# A Three-Helix Minibinder on a Pop8-like Domain, One Trial at a Time

The binder covers a mostly greasy surface on its target, broken by a few charged and polar side chains. The target is a Ribonucleases P/MRP subunit Pop8-like domain-containing protein from Strophariaceae, a family of fungi. The binder is a small bundle of three helices. All structures and binding outcomes below were computed; none was measured in a laboratory.

Target sequence: MQTTFLKAENFYFRLKVAPPTKNDLAIRKTIADALSQSFGQTSAATFLDILWTSEDGKECVIRVQRGDATKVAAALASWKELPRLSVSNESAFLPSILPTNGGL

Starting binder sequence: NKKKKKKKKKIKKLKKLIDEYLELLKEYEKYGTPEYKKEYETTKKFSKKLTKEIEEEDEEMDIEEIEMLIKLLTIQIEELEEELKKL

Co-folded model of the target and the binder:
Amino acid sequence: MQTTFLKAENFYFRLKVAPPTKNDLAIRKTIADALSQSFGQTSAATFLDILWTSEDGKECVIRVQRGDATKVAAALASWKELPRLSVSNESAFLPSILPTNGGL
Amino acid sequence: NKKKKKKKKKIKKLKKLIDEYLELLKEYEKYGTPEYKKEYETTKKFSKKLTKEIEEEDEEMDIEEIEMLIKLLTIQIEELEEELKKL
Repeated sequence: MQTTFLKAENFYFRLKVAPPTKNDLAIRKTIADALSQSFGQTSAATFLDILWTSEDGKECVIRVQRGDATKVAAALASWKELPRLSVSNESAFLPSILPTNGGL
Repeated sequence: NKKKKKKKKKIKKLKKLIDEYLELLKEYEKYGTPEYKKEYETTKKFSKKLTKEIEEEDEEMDIEEIEMLIKLLTIQIEELEEELKKL
């Protein structure tokens, strides 16, 4: 008899931010607006953590629930306003999104 | 010199965190999806690279990348430990 598999509950995106934006609230609002635009107002409440923002404000790393990953990626890809947020890397594991020259 | 010494200290801390992460991933192999096994193999390869870098004093990674990885590994280790408690 096989036990219940433990699945990864979170998913991580590394985002390039243009123009540079260090303000976490501004990044949160942008992602909420992108989700609302693509999937309706209730999607703006999707769980989101900002785990790291680069010193120059050009990049950040966010955490979402695994089940929301596709929705968030689609919303960001469809978002055409400033600040522009583009996914440079994504993974179920944080160490795997670093750095762009190979990460782990 | 001071910059090289500080970087060497950070790389050693990173290596310690990588080894801790590997032990967690090995425990998850019993309960996790195949993606944990893949992450374990990738991380093991990186751990070998870091060991070589420490021994040869190679400066392949810059300090910001090292510090970022230390922070993110610390977060991931805490999350994996918390998920294990749910079992």

On the target, the loop from Leu6 to Glu9 lies at one edge of the site. Leu51, Trp52, Val61 and Leu98 form a greasy patch, while Phe93, Leu94 and Pro95 line a ridge. Arg63 and Arg66 supply positive charge. In the starting design, binder helix 2 placed Glu35, Tyr36 and Glu39 near the loop and ridge, and helix 3 laid Met68, Leu72 and Glu79 across the strands. Each trial changed the working design, which was replaced only when a variant was predicted to bind better.

## Trial 1: p.Phe46Leu + p.Met68Phe

Binder Phe46, on helix 2, rested against target Leu104. Met68, on helix 3, touched target Arg14, Trp52 and Leu98. The pair was predicted to bind about as well as the starting design, which stayed the working design. Leu46 kept its neighbor, and Phe68 kept Trp52 and Leu98 but lost Arg14. Swapping one greasy side chain for another probably preserved most of the packing.

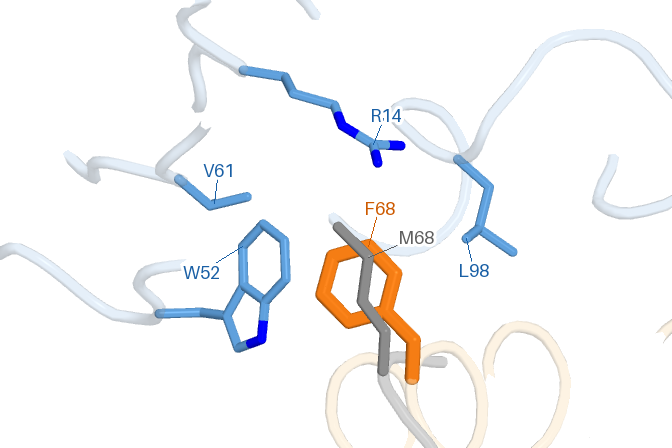
Binder p.Met68Phe near target Arg14, Trp52, Val61 and Leu98, with the old side chain gray, the new one orange and the target residues blue. Throughout, dashed lines are the polar contacts of just the one model drawn; the text goes by what most predictions agree on, which may be fewer bonds.

## Trial 2: p.Thr33Glu + p.Met68Ile + p.Leu72Val + p.Ile75Val

Thr33, in the loop before helix 2, only grazed target Leu6 and Lys7. On helix 3, Met68 covered Arg14, Trp52 and Leu98, Leu72 met Leu94, and Ile75 met Leu51 and Leu94. This variant was predicted to bind worse, and the working design was kept. No reliable model of the complex emerged, so its new contacts are unknown. Smaller side chains may have filled the greasy patch less well, but the four mutations cannot be separated.

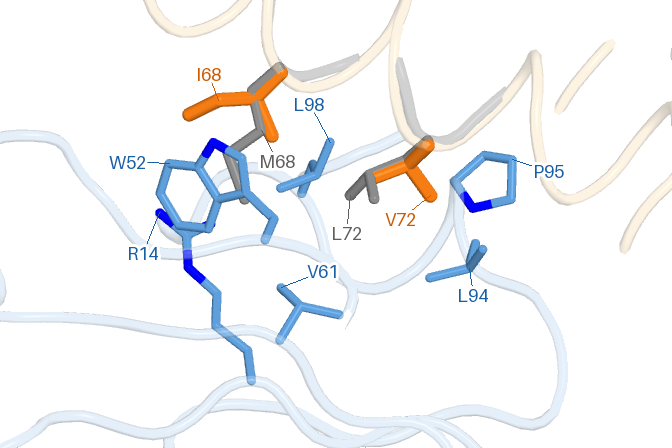
Binder p.Met68Ile and p.Leu72Val, laid onto the earlier design's pose, near target Arg14, Trp52, Val61, Leu94, Pro95 and Leu98.

## Trial 3: p.Leu69Met + p.Thr74Lys

Leu69, on helix 3, lay against target Pro95 and Leu98; Thr74, on the same helix, had no steady target contact. Together the mutations were predicted to bind better, and both were carried into the working design. Met69 kept Leu98 but not Pro95, Lys74 still touched nothing steadily, and binder Tyr36 gained contact with Lys7. These contacts do not clearly explain the gain.

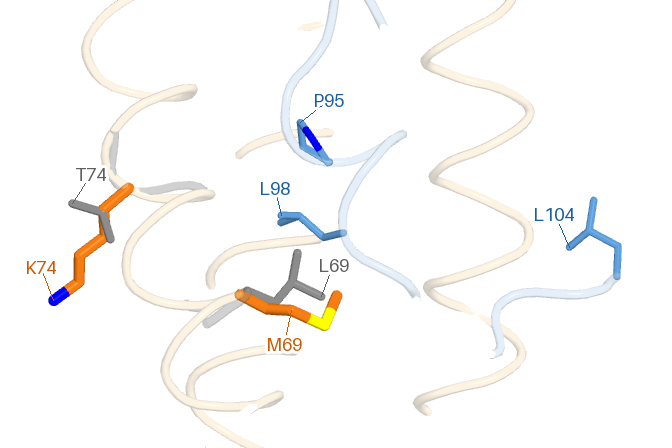
Binder p.Leu69Met and p.Thr74Lys near target Pro95, Leu98 and Leu104.

## Trial 4: p.Glu35Gly + p.Lys71Arg

Glu35, on helix 2, formed a salt bridge with target Arg66, hydrogen-bonded to the backbone of Ala8 and lay against Phe93. Lys71, on helix 3, just reached Leu51. The variant was predicted to bind worse and was set aside. Gly35 kept only a slight touch on Phe93, although Arg71 gained a hydrogen bond to the backbone of Leu51. Glycine has no side chain to pair with Arg66, which probably contributed to the loss.

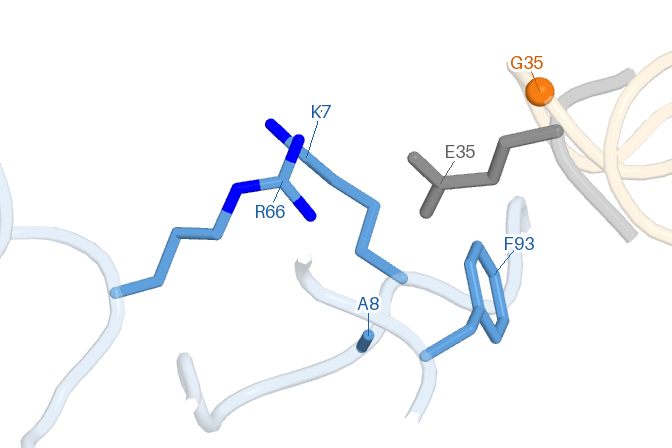
Binder p.Glu35Gly near target Lys7, Ala8, Arg66 and Phe93.

## Trial 5: p.Glu65Ser + p.Leu72Lys

Glu65, at the start of helix 3, brushed target Pro99 and Thr100. Leu72 now sat among Leu51, Val61, Leu94 and Leu98. The prediction was far worse binding, so neither mutation was kept. The complex could not be modelled reliably. Lysine's charge is a poor match for such greasy surroundings, a likely reason for at least part of the drop.

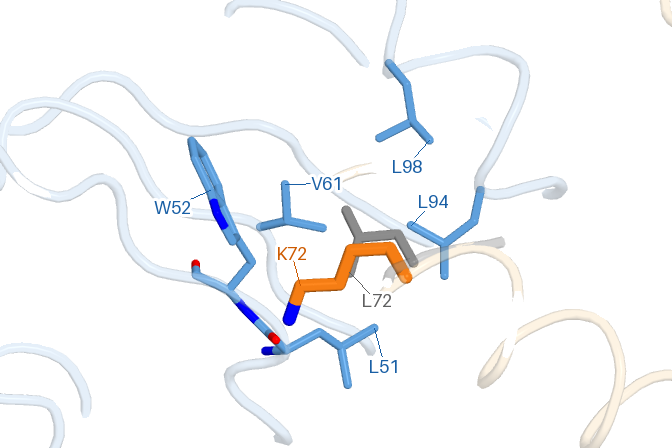
Binder p.Leu72Lys, laid onto the earlier design's pose, near target Leu51, Trp52, Val61, Leu94 and Leu98.

## Trial 6: p.Glu65Thr + p.Glu83Leu

Glu65 again offered only its light touch on Pro99 and Thr100. Glu83, near the end of helix 3, sat close to target Glu9, a residue of the same charge. This pair was predicted to bind about as well as the working design, which was left unchanged. Thr65 still grazed Pro99, while Leu83 settled against Leu6 and Glu9. Removing a like charge may have helped locally, but no overall gain was predicted.

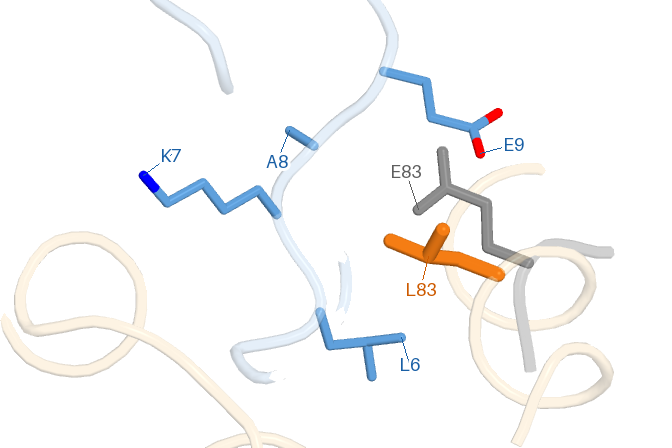
Binder p.Glu83Leu near target Leu6, Lys7, Ala8 and Glu9.

## Trial 7: p.Glu35Arg + p.Glu39Arg

Both positions face the target from helix 2. Glu35 held Arg66, the Ala8 backbone and Phe93; Glu39 lay against Phe93 and hydrogen-bonded to Ser96. With both reversed in charge, the variant was predicted to bind far worse and was dropped. No dependable pose was found. Arginine at position 35 would be expected to repel Arg66, though the share of each mutation is unknown.

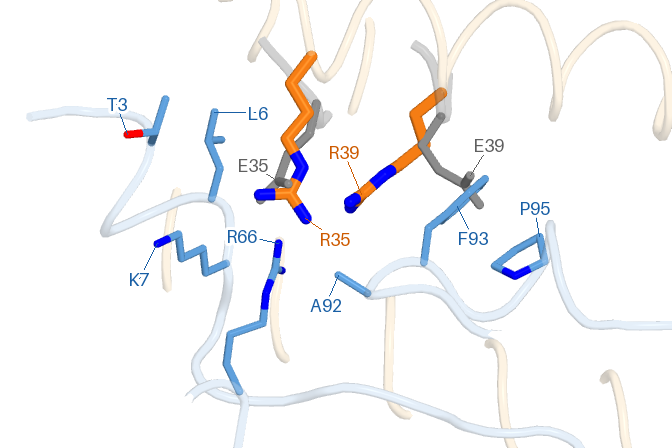
Binder p.Glu35Arg and p.Glu39Arg near target Thr3, Leu6, Lys7, Arg66, Ala92, Phe93 and Pro95.

## Trial 8: p.Glu64Arg + p.Leu72Ile + p.Ile75Val + p.Leu87Ile

On helix 3, Glu64 hydrogen-bonded to the backbone of target Glu55 despite the like charge of its side chain. Leu72 filled the patch around Leu51, Val61, Leu94 and Leu98, and Ile75 touched Leu51 and Leu94. Leu87, at the binder's tail, met Leu6. The four together were predicted to bind far worse, and the working design stood. Without a trustworthy pose, the cause stays open; changed side-chain shape in the greasy patch is one possibility.

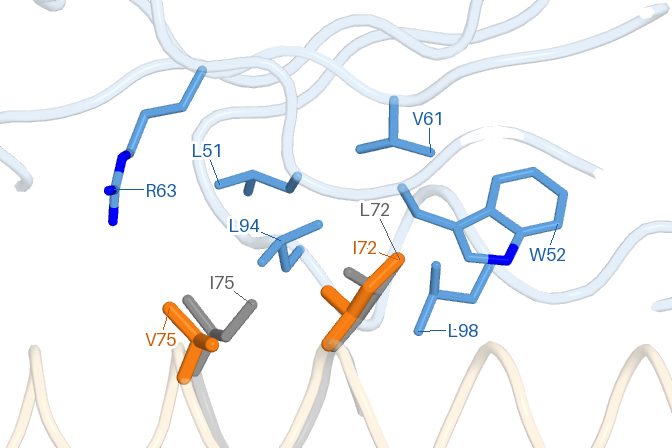
Binder p.Leu72Ile and p.Ile75Val, laid onto the earlier design's pose, near target Leu51, Trp52, Val61, Arg63, Leu94 and Leu98.

## Trial 9: p.Thr33Phe + p.Lys45Phe + p.Lys49Gln + p.Glu83Asn

Thr33 shared a backbone-to-backbone hydrogen bond with target Leu6 and lay against Lys7. On helix 2, Lys45 had no steady contact and Lys49 grazed Asn101 and Gly103. Glu83 remained near like-charged Glu9. Predicted binding was about the same, so nothing was carried forward. Phe33 covered Leu6 and Lys7, and Asn83 met Phe5, while Phe45 and Gln49 made no steady contact. The added packing by Phe33 may have offset the loss of its backbone hydrogen bond.

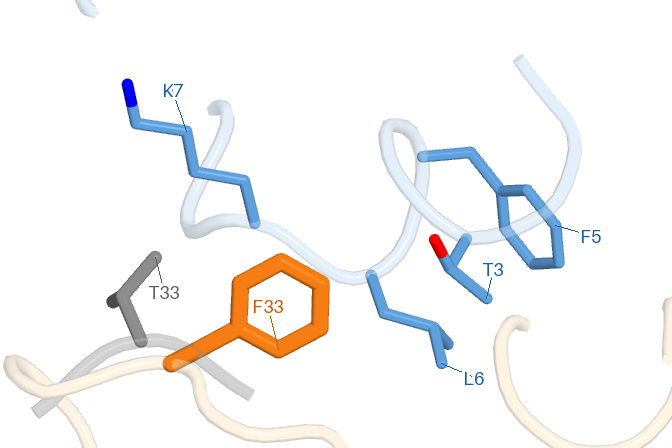
Binder p.Thr33Phe near target Thr3, Phe5, Leu6 and Lys7.

## Trial 10: p.Tyr36His + p.Glu79Ser

Tyr36, on helix 2, lay against target Lys7 and Phe93 and hydrogen-bonded to the backbone of Ala8. Glu79, on helix 3, hydrogen-bonded to Asn10 and Tyr12 and formed a salt bridge with Arg63. The double mutant was predicted to bind far worse and was rejected. Its pose was unreliable. Serine cannot supply the negative charge that paired with Arg63, but the histidine may also have contributed.

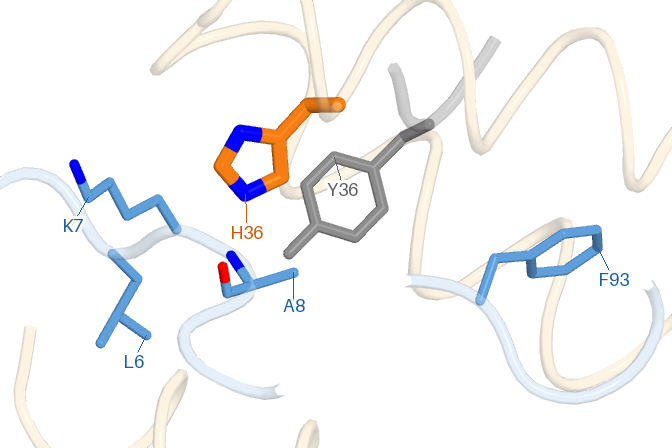
Binder p.Tyr36His near target Leu6, Lys7, Ala8 and Phe93.

## Trial 11: p.Tyr28Leu + p.Glu65Thr + p.Glu83Leu + p.Leu87Ala

Tyr28, on helix 1, and Leu87, at the tail, both rested on target Leu6. Glu65 grazed Pro99 and Thr100, and Glu83 faced Glu9. This combination was predicted to bind far better, and all four mutations entered the working design. Leu83 lay against Leu6 and Glu9, Thr65 met Pro99, and Tyr36 gained a hydrogen bond to the Leu6 backbone. Leu28 and Ala87 only skimmed Leu6. Since p.Glu65Thr + p.Glu83Leu alone had made little difference, the gain seems to need p.Tyr28Leu, p.Leu87Ala or both. Less bulk around Leu6 may have let neighboring residues settle better.

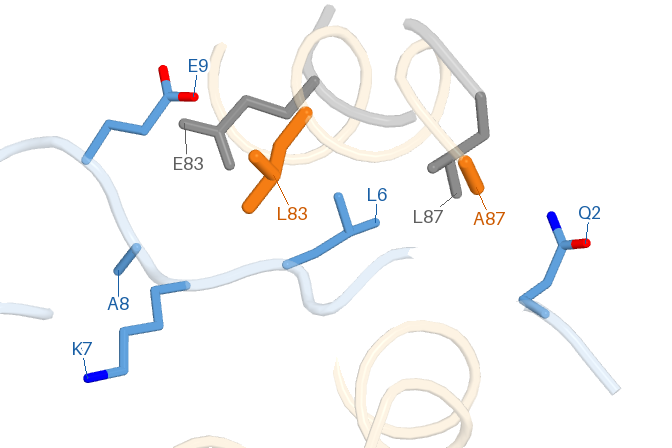
Binder p.Glu83Leu and p.Leu87Ala near target Gln2, Leu6, Lys7, Ala8 and Glu9.

## Trial 12: p.Glu35Leu + p.Tyr36Ala + p.Met68Gly + p.Glu79Tyr

Glu35 still held Arg66, the Ala8 backbone and Phe93. Tyr36 hydrogen-bonded to the backbones of Leu6 and Ala8, Met68 covered Trp52 and Leu98, and Glu79 engaged Asn10, Tyr12 and Arg63. Replacing all four was predicted to bind far worse, and the working design was retained. No believable pose resulted. The variant gave up two negative charges facing arginines and much side-chain bulk, a plausible but unseparated set of causes.

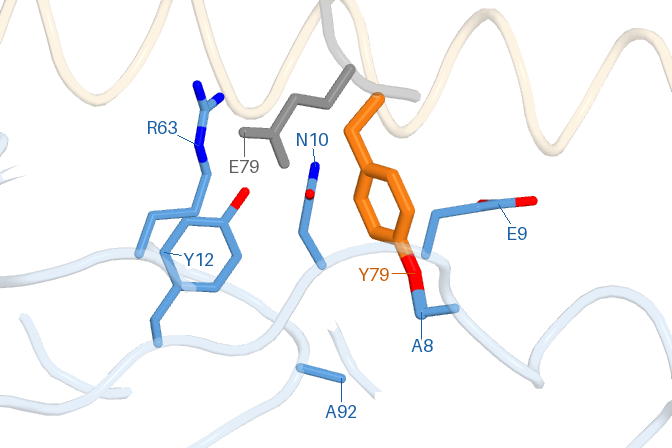
Binder p.Glu79Tyr near target Ala8, Glu9, Asn10, Tyr12, Arg63 and Ala92.

## Trial 13: p.Lys49Ile + p.Met61Ile

Lys49, on helix 2, merely brushed target Gly102, and binder Met61, in the loop before helix 3, had no steady target contact. The two were predicted to bind better and joined the working design. Neither isoleucine touched the target steadily. Elsewhere, Tyr31 reached Thr4, Thr43 met Pro95 and Phe46 met Pro99, while Ile75 lost Leu94. Any benefit was therefore probably indirect, and the contacts do not show how it arose.

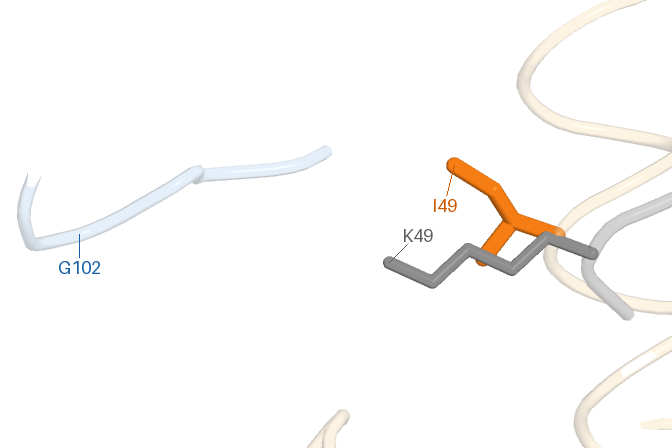
Binder p.Lys49Ile near target Gly102.

## Trial 14: p.Thr33Asp + p.Glu81Lys

Thr33 now only skimmed target Leu6, and Glu81, on helix 3, had no steady contact. The pair was predicted to bind worse and went no further. Asp33 did form a salt bridge with Lys7 and touch Phe5, but contacts from Leu25 to Phe93, Tyr31 to Thr4 and Thr43 to Pro95 disappeared. The new charge pair apparently did not make up for that lost packing.

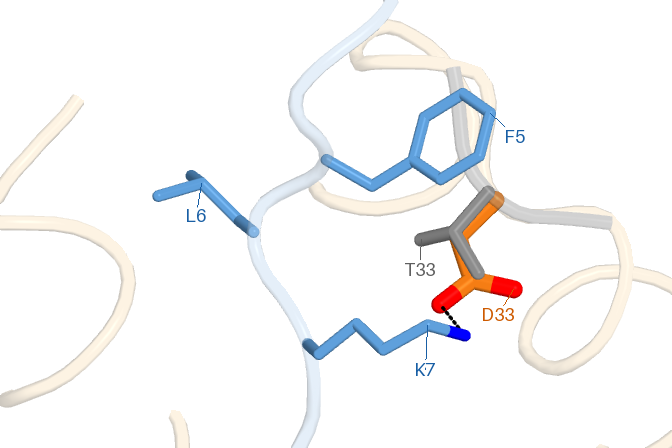
Binder p.Thr33Asp near target Phe5, Leu6 and Lys7.

## Trial 15: p.Thr33Asp + p.Glu53Gln

The same loop mutation returned with a different partner: Glu53, on helix 2, which had no steady target contact. Again the variant was predicted to bind worse, leaving the working design in place. Asp33 paired with Lys7, Gln53 touched nothing steadily, and the same packing by Leu25, Tyr31 and Thr43 was lost. The repeat points toward p.Thr33Asp as the common cause, though it was never tried alone.

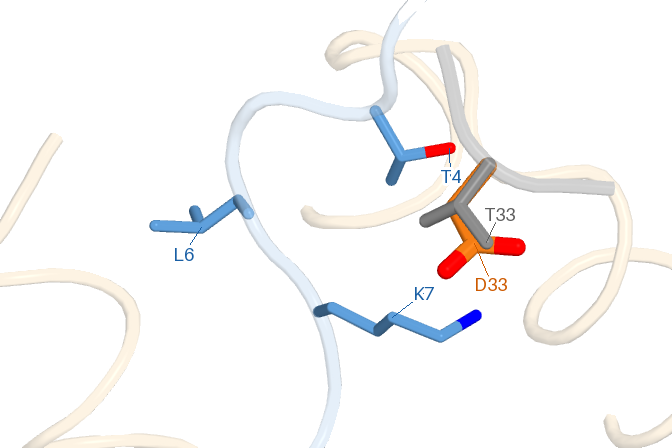
Binder p.Thr33Asp, here alongside p.Glu53Gln, near target Thr4, Leu6 and Lys7.

## Trial 16: p.Glu39Phe + p.Lys86Val

Glu39 lay against target Phe93 and hydrogen-bonded to Ser96, including its backbone. Lys86, near the end of helix 3, formed a salt bridge with Glu9. The variant was predicted to bind far worse and was discarded. Phe39 kept Phe93 but lost the hydrogen bonds to Ser96, and Val86 had no steady contact. Neither greasy replacement could provide the lost polar interactions, a likely reason for the drop.

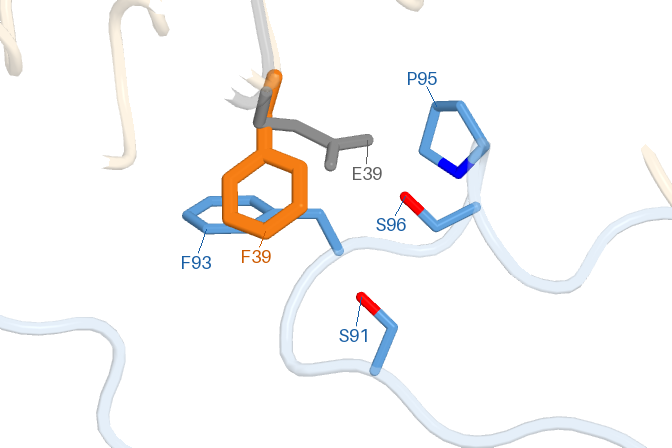
Binder p.Glu39Phe near target Ser91, Phe93, Pro95 and Ser96.

## Trial 17: p.Glu35Asp + p.Ala87Arg

Glu35 kept its salt bridge to Arg66, its hydrogen bond to the Ala8 backbone and its contact with Phe93. Ala87 skimmed Leu6. Together the mutations were predicted to bind worse, so the working design did not change. Asp35 retained only Phe93, and Arg87 lightly touched Thr4 and Leu6. Aspartate has the same charge but is shorter, which may be why the link to Arg66 was lost.

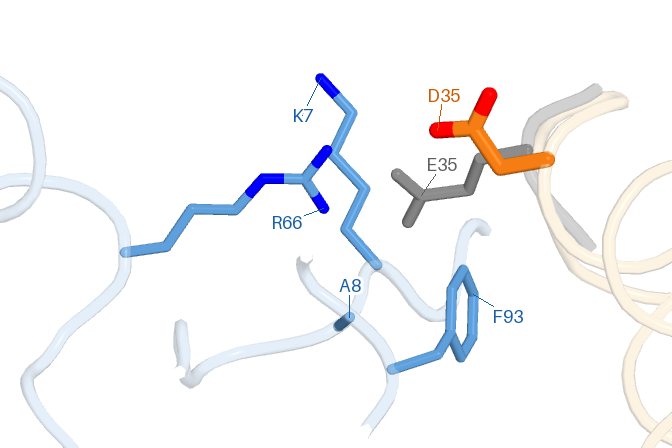
Binder p.Glu35Asp near target Lys7, Ala8, Arg66 and Phe93.

## Trial 18: p.Glu39Gln + p.Leu72Asn

Glu39 again served Phe93 and Ser96, while Leu72 sat among target Leu51, Trp52, Val61 and Leu98. This pair was predicted to bind far worse and was not adopted. No reliable pose was available. Asparagine is polar and smaller than leucine, so it probably suited the greasy patch poorly; the loss of charge at position 39 may also have mattered.

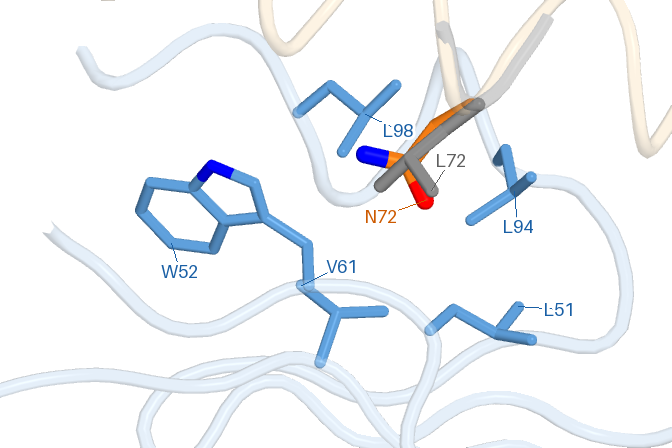
Binder p.Leu72Asn, laid onto the earlier design's pose, near target Leu51, Trp52, Val61, Leu94 and Leu98.

## The final design

The best design was the one from Trial 13, which carried the mutations adopted in Trials 3, 11 and 13. It was predicted to bind far better than the starting design, and its interface was modelled with confidence.

Final binder sequence: NKKKKKKKKKIKKLKKLIDEYLELLKELEKYGTPEYKKEYETTKKFSKILTKEIEEEDEEIDIETIEMMIKLLKIQIEELEELLKKA

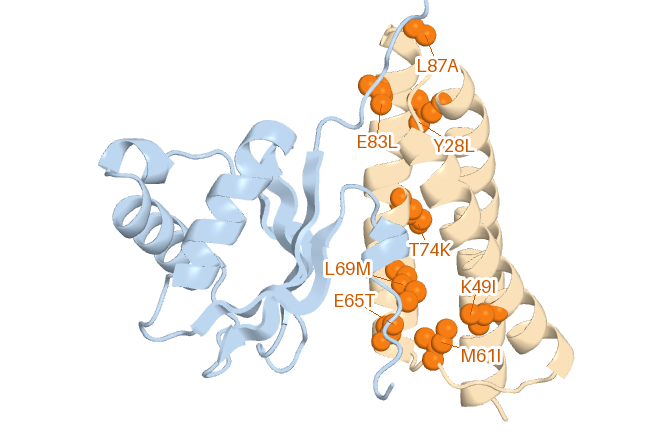
The whole final complex, with the target pale blue, the binder pale orange and the side chains that differ from the start shown as orange spheres.

## What this target wants from a binder

The predictions favor a greasy helix 3 flanked by well-placed negative charges. At binder position 72, leucine suited the patch formed by target Leu51, Trp52, Val61 and Leu98. Valine, isoleucine, lysine and asparagine all appeared in weaker predicted binders, though always with other mutations. Position 68 seems to want a large greasy side chain: methionine served well and phenylalanine was tolerated, while isoleucine and glycine appeared only in losing combinations.

Glutamate was favored at position 35, where it reached both Arg66 and the Ala8 backbone. Glycine, arginine, leucine and aspartate all accompanied predicted losses, which suggests that both charge and length matter. Glutamate also looked best at position 39, beside Phe93 and Ser96, and at position 79, facing Arg63, Asn10 and Tyr12. Tyrosine at position 36 combined packing with hydrogen bonds to the target's loop. The evidence at these last three positions comes entirely from combined mutations.

Near target Leu6 and Glu9, the predictions favor leucine over glutamate at position 83, but only as part of a successful combination. They also allow smaller side chains at positions 28 and 87. At position 33, threonine or phenylalanine appears safer than an acid: aspartate gained a salt bridge to Lys7, yet both variants carrying it were predicted to bind worse. A new contact is not, by itself, evidence of a better binder. Finally, the gains that included positions 49, 61 and 74 show that residues without steady target contact can still be worth testing, even when the model does not reveal why.